A nanobody against a DUF3892 domain from Algoriphagus

The site on this DUF3892 domain-containing protein from Algoriphagus posed a problem of mixed chemistry. Aromatic and aliphatic side chains lay close to charged ones, so a binder had to cover nonpolar surface without stranding polar groups away from water. Every structure here was modeled, and every verdict on binding is a prediction drawn from the modeled interface rather than a measurement.

Target sequence: MTRLRILCCKKFQDSEQKIEITQVGGVNARGEKWAISTKDAVHGIQNGDYEFYIVHEFQELEVLVSEDPEKHLFARGLGYLHNLLEDLPDCP

Starting nanobody sequence: QVQLQESGGGLVQPGGSLRLSCAASGFTSSIKNMGWFRQAPGKEREFVAASYRIMDVTNYADSVKGRFTISTDNAKNTVYLQMNSLNSGDTAVYYCAADVKSDHLRYRPSDYDYWGQGTQVTVSS

Predicted starting complex, target first:
């Protein structure tokens, strides 16, 4: 199974709502930039087409799909309470 | 708007190798997935391999994993299927297909918009 590193994301926050990750992006093995919607990322993870990780404080963290009916991407750990994907830079 | 042409089929002995090519022309920048399918006489067209272009992610049918490799040459708008360790069960017409709408891998023939004419691969004892 292909493991892909997420390097960036697009975030949306309408007024007082929580931050929503709407897109994730990275660079493939050929050095080419990619970006896909959260919906497509969830679909690929659940189909077993690939898996994602991030690197935070020099540690790899697996990106998971939430159990909620509105499937969301998240990475948690290292003592943090928030979704660590939110700490990624915006995609260009 | 996309045209596909396969080549490289032929007759090969069991255990042999072939490399298929699929050249794309037309609106090739719209292609998101390239796939290989095959159809043996009296059987339905079945999935062999697919490549999602943007993330360079590939997957294979279980029957060909470890023996077949899909690869791409984006400068030539060409996708390849390297077929090694061929056996009689691999005898079929091989089709190249392109999907211009999906942002993930697609596995069913109905998921693909454009098709080549097919190239015959025959593995004979």
């Amino acid at each position: 199974m292909t493991r892909l590193r997420i390097l960036c994301c697009k975030k949306f926050q309408d007024s007082e709502q929580k931050i929503e990750i709407t897109q994730v992006g990275g660079v493939n093995a050929r050095g080419e930039k990619w970006a896909i919607s959260t919906k497509d990322a969830v679909h690929g993870i659940q189909n077993g087409d690939y898996e994602f990780y991030i690197v935070h404080e020099f540690q790899e963290l697996e990106v998971l799909v939430s159990e909620d009916p509105e499937k969301h991407l998240f990475a948690r750990g290292l003592g943090y309470l928030h979704n660590l994907l939110e700490d990624l830079p915006d995609c260009p | 708007q996309v045209q596909l042409q396969e080549s490289g089929g032929g007759l090969v002995q069991p255990g042999g190798s072939l490399r298929l090519s699929c050249a794309a022309s037309g609106f090739t920048s719209s292609i998101k997935n390239m796939g290989w399918f095959r159809q043996a006489p009296g059987k339905e067209r079945e999935f062999v391999a697919a490549s999602y272009r943007i993330m360079d992610v590939t997957n294979y049918a279980d029957s060909v994993k470890g023996r077949f490799t899909i690869s791409t040459d984006n400068a030539k708008n060409t996708v390849y299927l390297q077929m090694n360790s061929l056996n009689s069960g691999d005898t079929a017409v091989y089709y190249c297909a392109a999907d211009v709408k999906s942002d993930h891998l697609r596995y069913r023939p109905s998921d693909y918009d454009y098709w080549g004419q097919g190239t015959q691969v025959t593995v004979s004892s």

Residues are numbered sequentially along each chain, not by an antibody scheme. The starting nanobody met the target through its CDR2 and CDR3 loops. Each round mutated the baseline, the best design up to then, and was compared with it.

In round 1, tyrosine 52 to tryptophan and leucine 105 to valine were computed to be neutral. In CDR2, Tyr52 had grazed target Ile36, whereas the larger tryptophan lay against target Tyr50. In CDR3, the shorter valine lost leucine's contact with target Asp49. The effects may have offset each other, and neither mutation was kept.

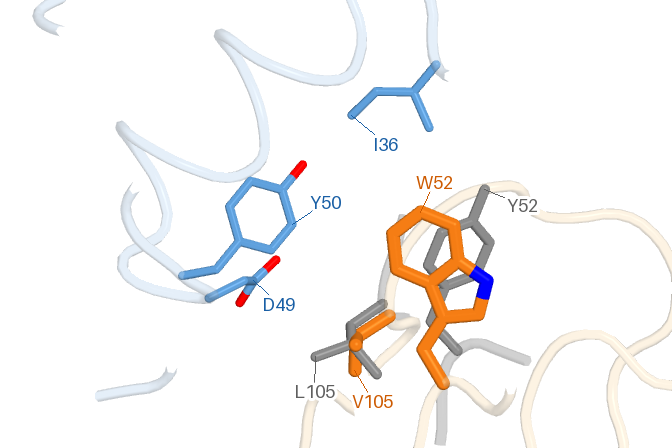
Tyrosine 52 to tryptophan and leucine 105 to valine near target Ile36, Asp49 and Tyr50, with old side chains gray, new ones orange and target residues blue. Each close-up shows one of several predicted models, with close polar atoms joined by dashes; the text counts only contacts that most of the models share.

Round 2, methionine 55 to tryptophan, was computed to be unfavorable. This CDR2 methionine had nestled among target Leu4, Trp34, Ile36 and Tyr50, and the variant could not be placed reliably. A rigid indole probably could not follow contours that suited a slender, flexible chain.

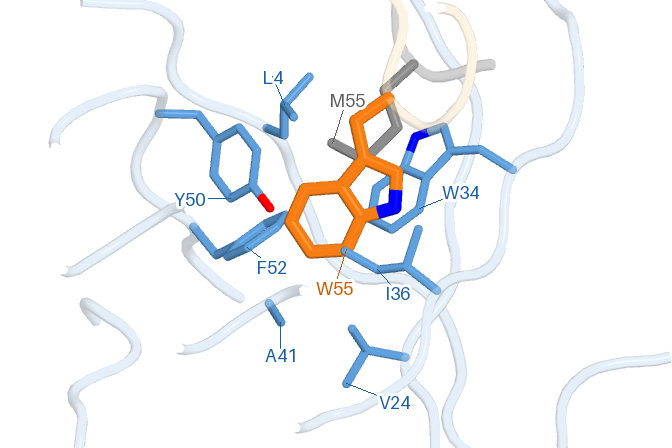
Methionine 55 to tryptophan, overlaid on the earlier pose, among target Leu4, Trp34, Ile36 and Tyr50.

Round 3 combined leucine 105 to arginine with tyrosine 107 to methionine, for a predicted loss. Both original CDR3 residues had engaged target Asp49, leucine by packing and tyrosine by a hydrogen bond. Arginine could in principle pair with a carboxylate, but methionine lacks tyrosine's hydroxyl, and no dependable pose emerged.

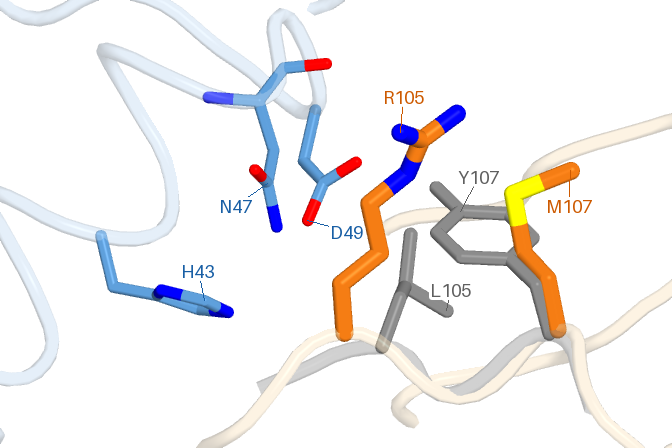
Leucine 105 to arginine and tyrosine 107 to methionine, overlaid on the earlier pose, near target His43, Asn47 and Asp49.

Valine 57 to threonine, in round 4, gave a predicted loss. The CDR2 valine had rested on target Tyr50, and the variant's placement was uncertain. Threonine has nearly the same shape but swaps a methyl for a hydroxyl, which suggested that this contact needed to be nonpolar.

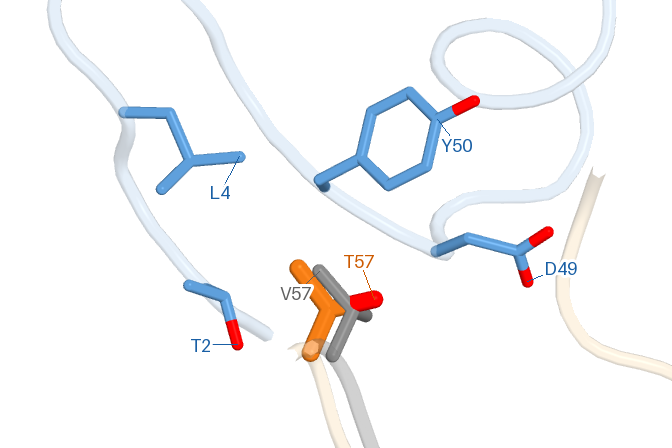
Valine 57 to threonine beside target Thr2, Leu4 and Tyr50.

Round 5, isoleucine 54 to methionine with methionine 55 to serine, was computed to be unfavorable. Ile54, in CDR2, had packed against target Trp34 while its backbone hydrogen-bonded to target Asn28. The variant found no convincing fit. Serine may have left Met55's hydrophobic niche empty, though either mutation could have been responsible.

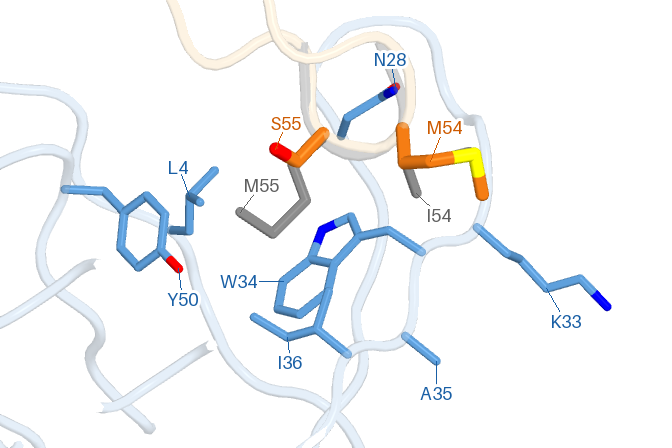
Isoleucine 54 to methionine and methionine 55 to serine, overlaid on the earlier pose, near target Leu4, Asn28 and Trp34.

In round 6, valine 57 to serine brought a predicted loss. The model left the binder's position unresolved. Being both smaller and more polar than valine, serine presumably made a poor cover for the ring of target Tyr50.

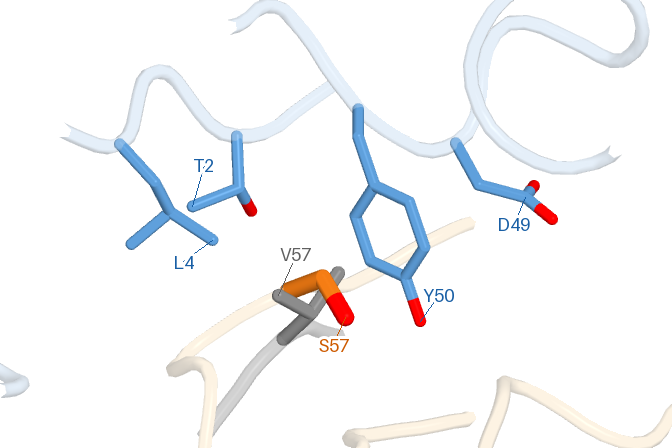
Valine 57 to serine beside target Thr2, Leu4 and Tyr50.

Round 7 paired isoleucine 54 to valine with tyrosine 107 to glutamate and was computed to be unfavorable. Valine shortened the side chain that had touched target Trp34, while glutamate put a negative charge where tyrosine had hydrogen-bonded to target Asp49. Repulsion was plausible, but without a trustworthy pose or separate tests it remained a guess.

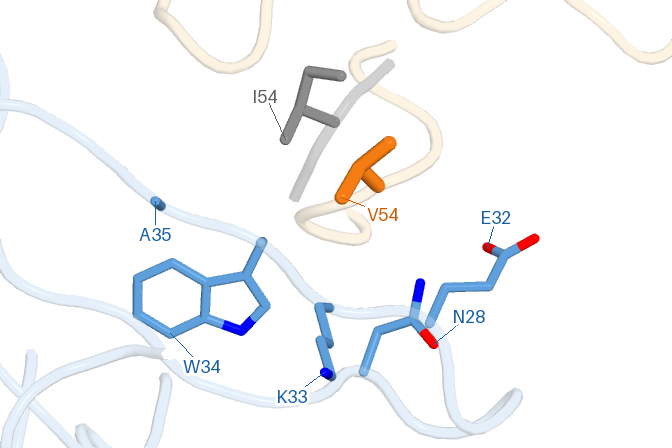
Isoleucine 54 to valine near target Asn28 and Trp34.

In round 8, isoleucine 54 to proline and aspartate 103 to asparagine produced a predicted gain. Proline kept the backbone hydrogen bond to target Asn28, though not the packing on Trp34, and may have stiffened the loop. In CDR3, Asp103 had sat near the like charge of target Asp40, and the neutral amide turned that encounter into a hydrogen bond. The credit could not be divided, and both mutations entered the baseline.

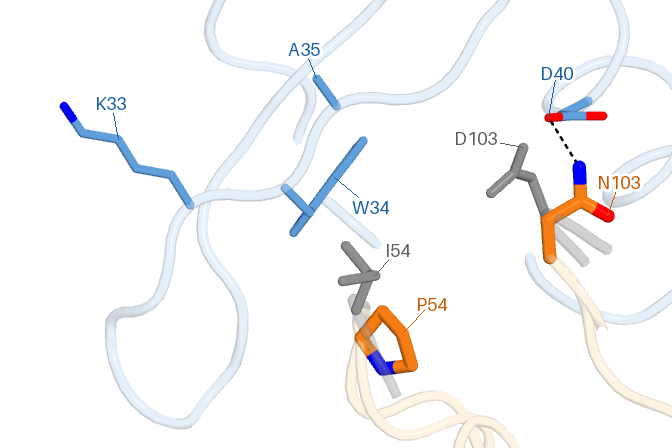
Isoleucine 54 to proline and aspartate 103 to asparagine near target Trp34 and Asp40.

Round 9, arginine 53 to tyrosine with leucine 105 to valine, was computed to be favorable. In CDR2, tyrosine preserved arginine's backbone hydrogen bond to target Arg30 while removing a positive charge near it, which may have helped. Valine this time stayed against target Asp49. Elsewhere, the backbone of binder Thr58 gained a hydrogen bond to target Thr2, while binder Val57 and His104 lost contact with target Thr2 and His43, respectively. Neither mutation was tested alone, and both were carried forward.

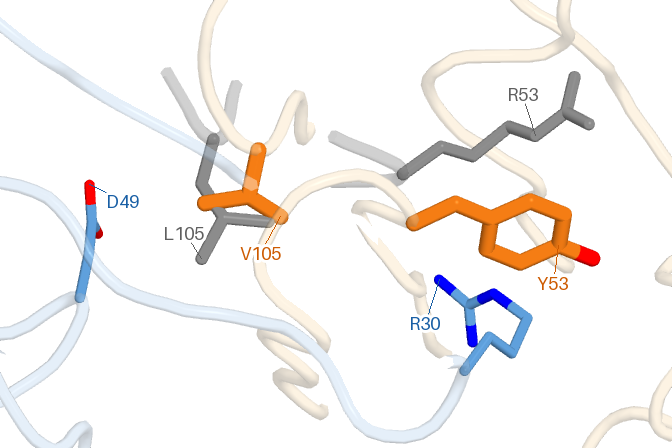
Arginine 53 to tyrosine and leucine 105 to valine near target Arg30 and Asp49.

Proline 54 to serine and asparagine 59 to glycine, in round 10, gave a large predicted loss. Pro54 had held the backbone bond to target Asn28, while Asn59, also in CDR2, only brushed target Gly48 and Asp49. Both replacements allow more backbone freedom, and a looser loop might explain why no clear pose was found.

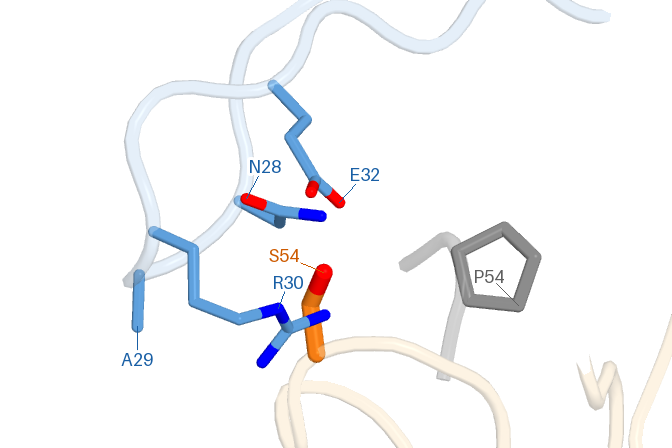
Proline 54 to serine, overlaid on the earlier pose, near target Asn28, Arg30 and Glu32.

Round 11, valine 57 to alanine, was computed to be strongly unfavorable, and the modeled complex became unreliable. Alanine is nonpolar but probably too short to reproduce valine's packing on target Tyr50. Together with threonine and serine, it suggested that both bulk and hydrophobicity mattered here.

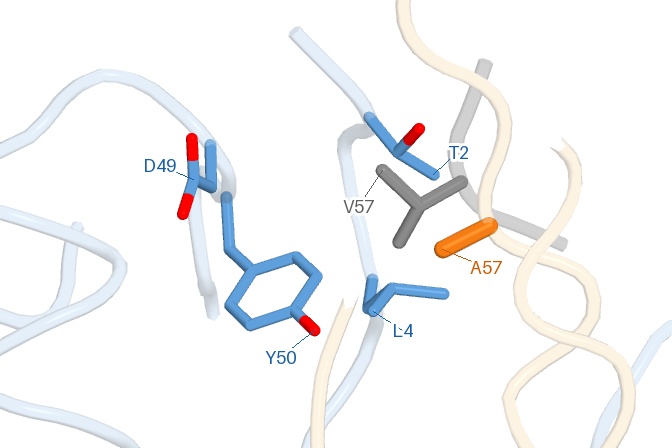
Valine 57 to alanine beside target Thr2, Leu4 and Tyr50.

In round 12, proline 54 to leucine and valine 57 to methionine led to a large predicted loss. Leucine removed the ring constraint from the residue bonded to target Asn28, and methionine set a longer, more mobile chain where valine had met target Tyr50. With no secure placement, the cause was unclear, but hydrophobicity alone apparently did not suffice.

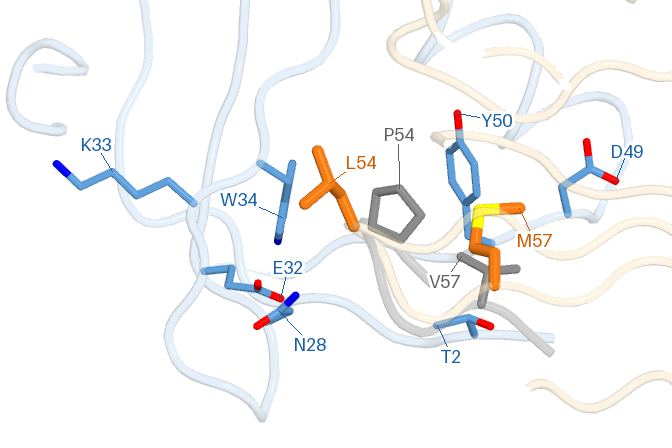
Proline 54 to leucine and valine 57 to methionine near target Asn28, Trp34 and Tyr50.

Round 13 joined methionine 55 to tryptophan with aspartate 56 to tyrosine and was computed to be strongly unfavorable. Met55's contacts by then included target Phe52, while neighboring Asp56 formed a salt bridge with target Arg30 and hydrogen-bonded to the backbone of target Ala29. The variant could not be docked with confidence. Tryptophan had already fared poorly alone, and losing the charge pair may have compounded the damage.

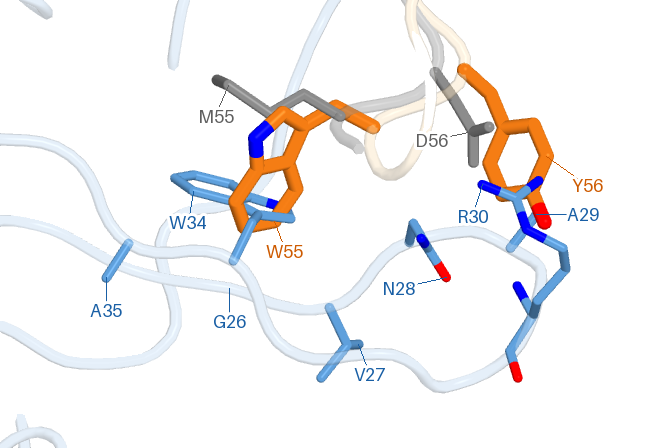
Methionine 55 to tryptophan and aspartate 56 to tyrosine, overlaid on the earlier pose, near target Ala29, Arg30 and Trp34.

In round 14, methionine 34 to arginine yielded a predicted gain. Neither side chain at this CDR1 position made lasting contact with the target, so the effect was presumably indirect. Binder Tyr53 traded its backbone bond to target Arg30 for packing and a hydrogen bond with target Glu32. Binder Pro54 settled against target Trp34, and binder Asp56 lost its bond to target Ala29. The contacts did not reveal how arginine caused these shifts. It joined the baseline.

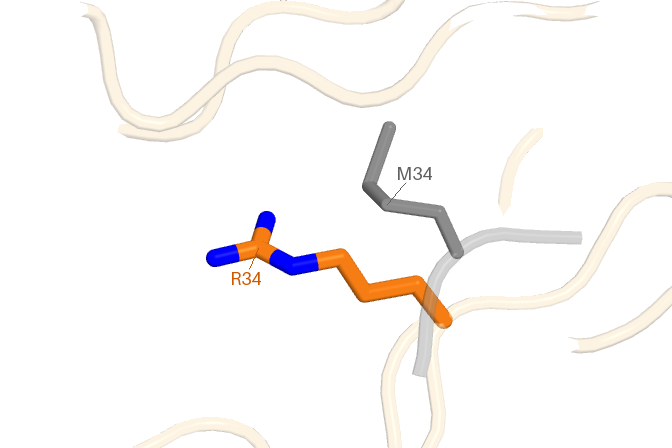
Methionine 34 to arginine, with no target residue close enough to be drawn.

Methionine 55 to valine, in round 15, was computed to be strongly unfavorable and left the pose in doubt. Short, branched valine probably could not reach across target Leu4, Trp34, Ile36, Tyr50 and Phe52 as methionine had. Like tryptophan, it pointed to a demand for shape as well as nonpolar character.

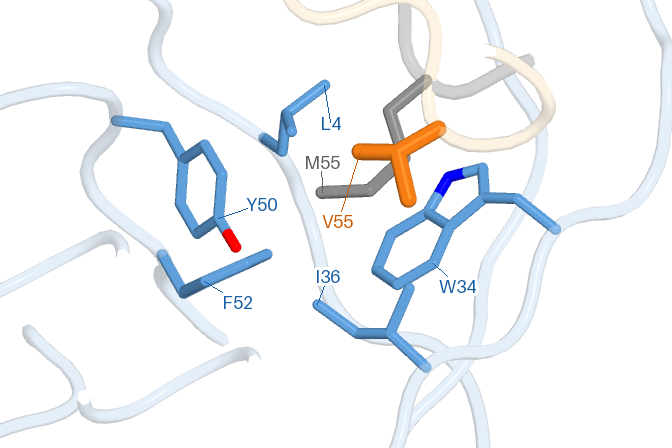
Methionine 55 to valine among target Leu4, Trp34, Ile36, Tyr50 and Phe52.

Round 16, proline 54 to aspartate with aspartate 56 to serine, gave a large predicted loss. Aspartate put a charge where proline had lain on target Trp34 and bonded to Asn28. Serine could not replace Asp56's salt bridge to target Arg30 and offered less surface to Asn28. Either change could explain the absence of a credible pose.

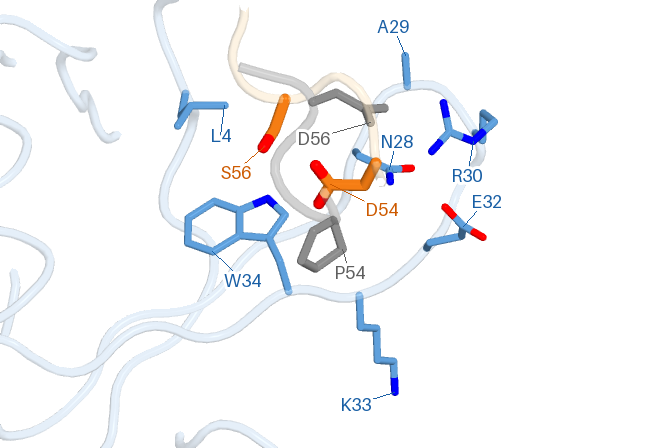
Proline 54 to aspartate and aspartate 56 to serine, overlaid on the earlier pose, near target Asn28, Arg30 and Trp34.

The best design came from round 14 and carried Arg34, Tyr53, Pro54, Asn103 and Val105. Its predicted gain over the start was large, although its modeled interface was only moderately confident.

Final nanobody sequence: QVQLQESGGGLVQPGGSLRLSCAASGFTSSIKNRGWFRQAPGKEREFVAASYYPMDVTNYADSVKGRFTISTDNAKNTVYLQMNSLNSGDTAVYYCAADVKSNHVRYRPSDYDYWGQGTQVTVSS

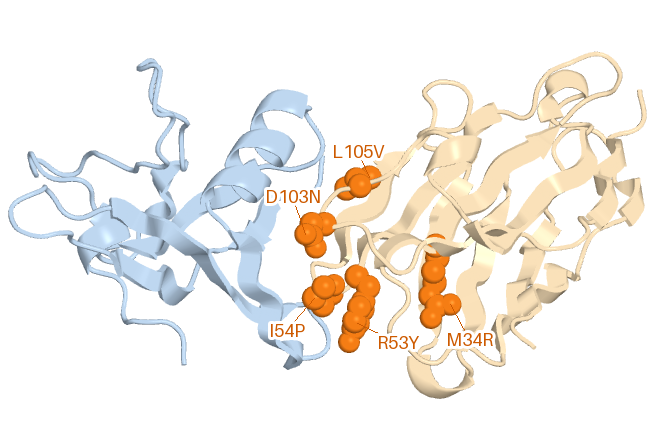
The final complex, with the target pale blue, the binder pale orange and side chains that differ from the start as orange spheres.

The predictions favored an interface carried mainly by CDR2, with flexible Met55 in the target's hydrophobic cluster and compact, nonpolar Val57 against target Tyr50 and Thr2. Around them, Pro54 met target Asn28 and Trp34, acidic Asp56 paired with target Arg30, Tyr53 hydrogen-bonded to target Glu32, and the Thr58 backbone bonded to target Thr2. In CDR3, they favored His104 against target Asp40 and His43, with Val105 and a hydrogen-bonding Tyr107 at target Asp49. Arg34 helped from outside the interface.

The predictions weighed against bulky or short side chains at binder position 55 and polar or undersized ones at 57. On weaker evidence from paired mutations, they also discouraged replacing Pro54, Asp56 or Tyr107, or placing acidic residues opposite target Asp40 and Asp49.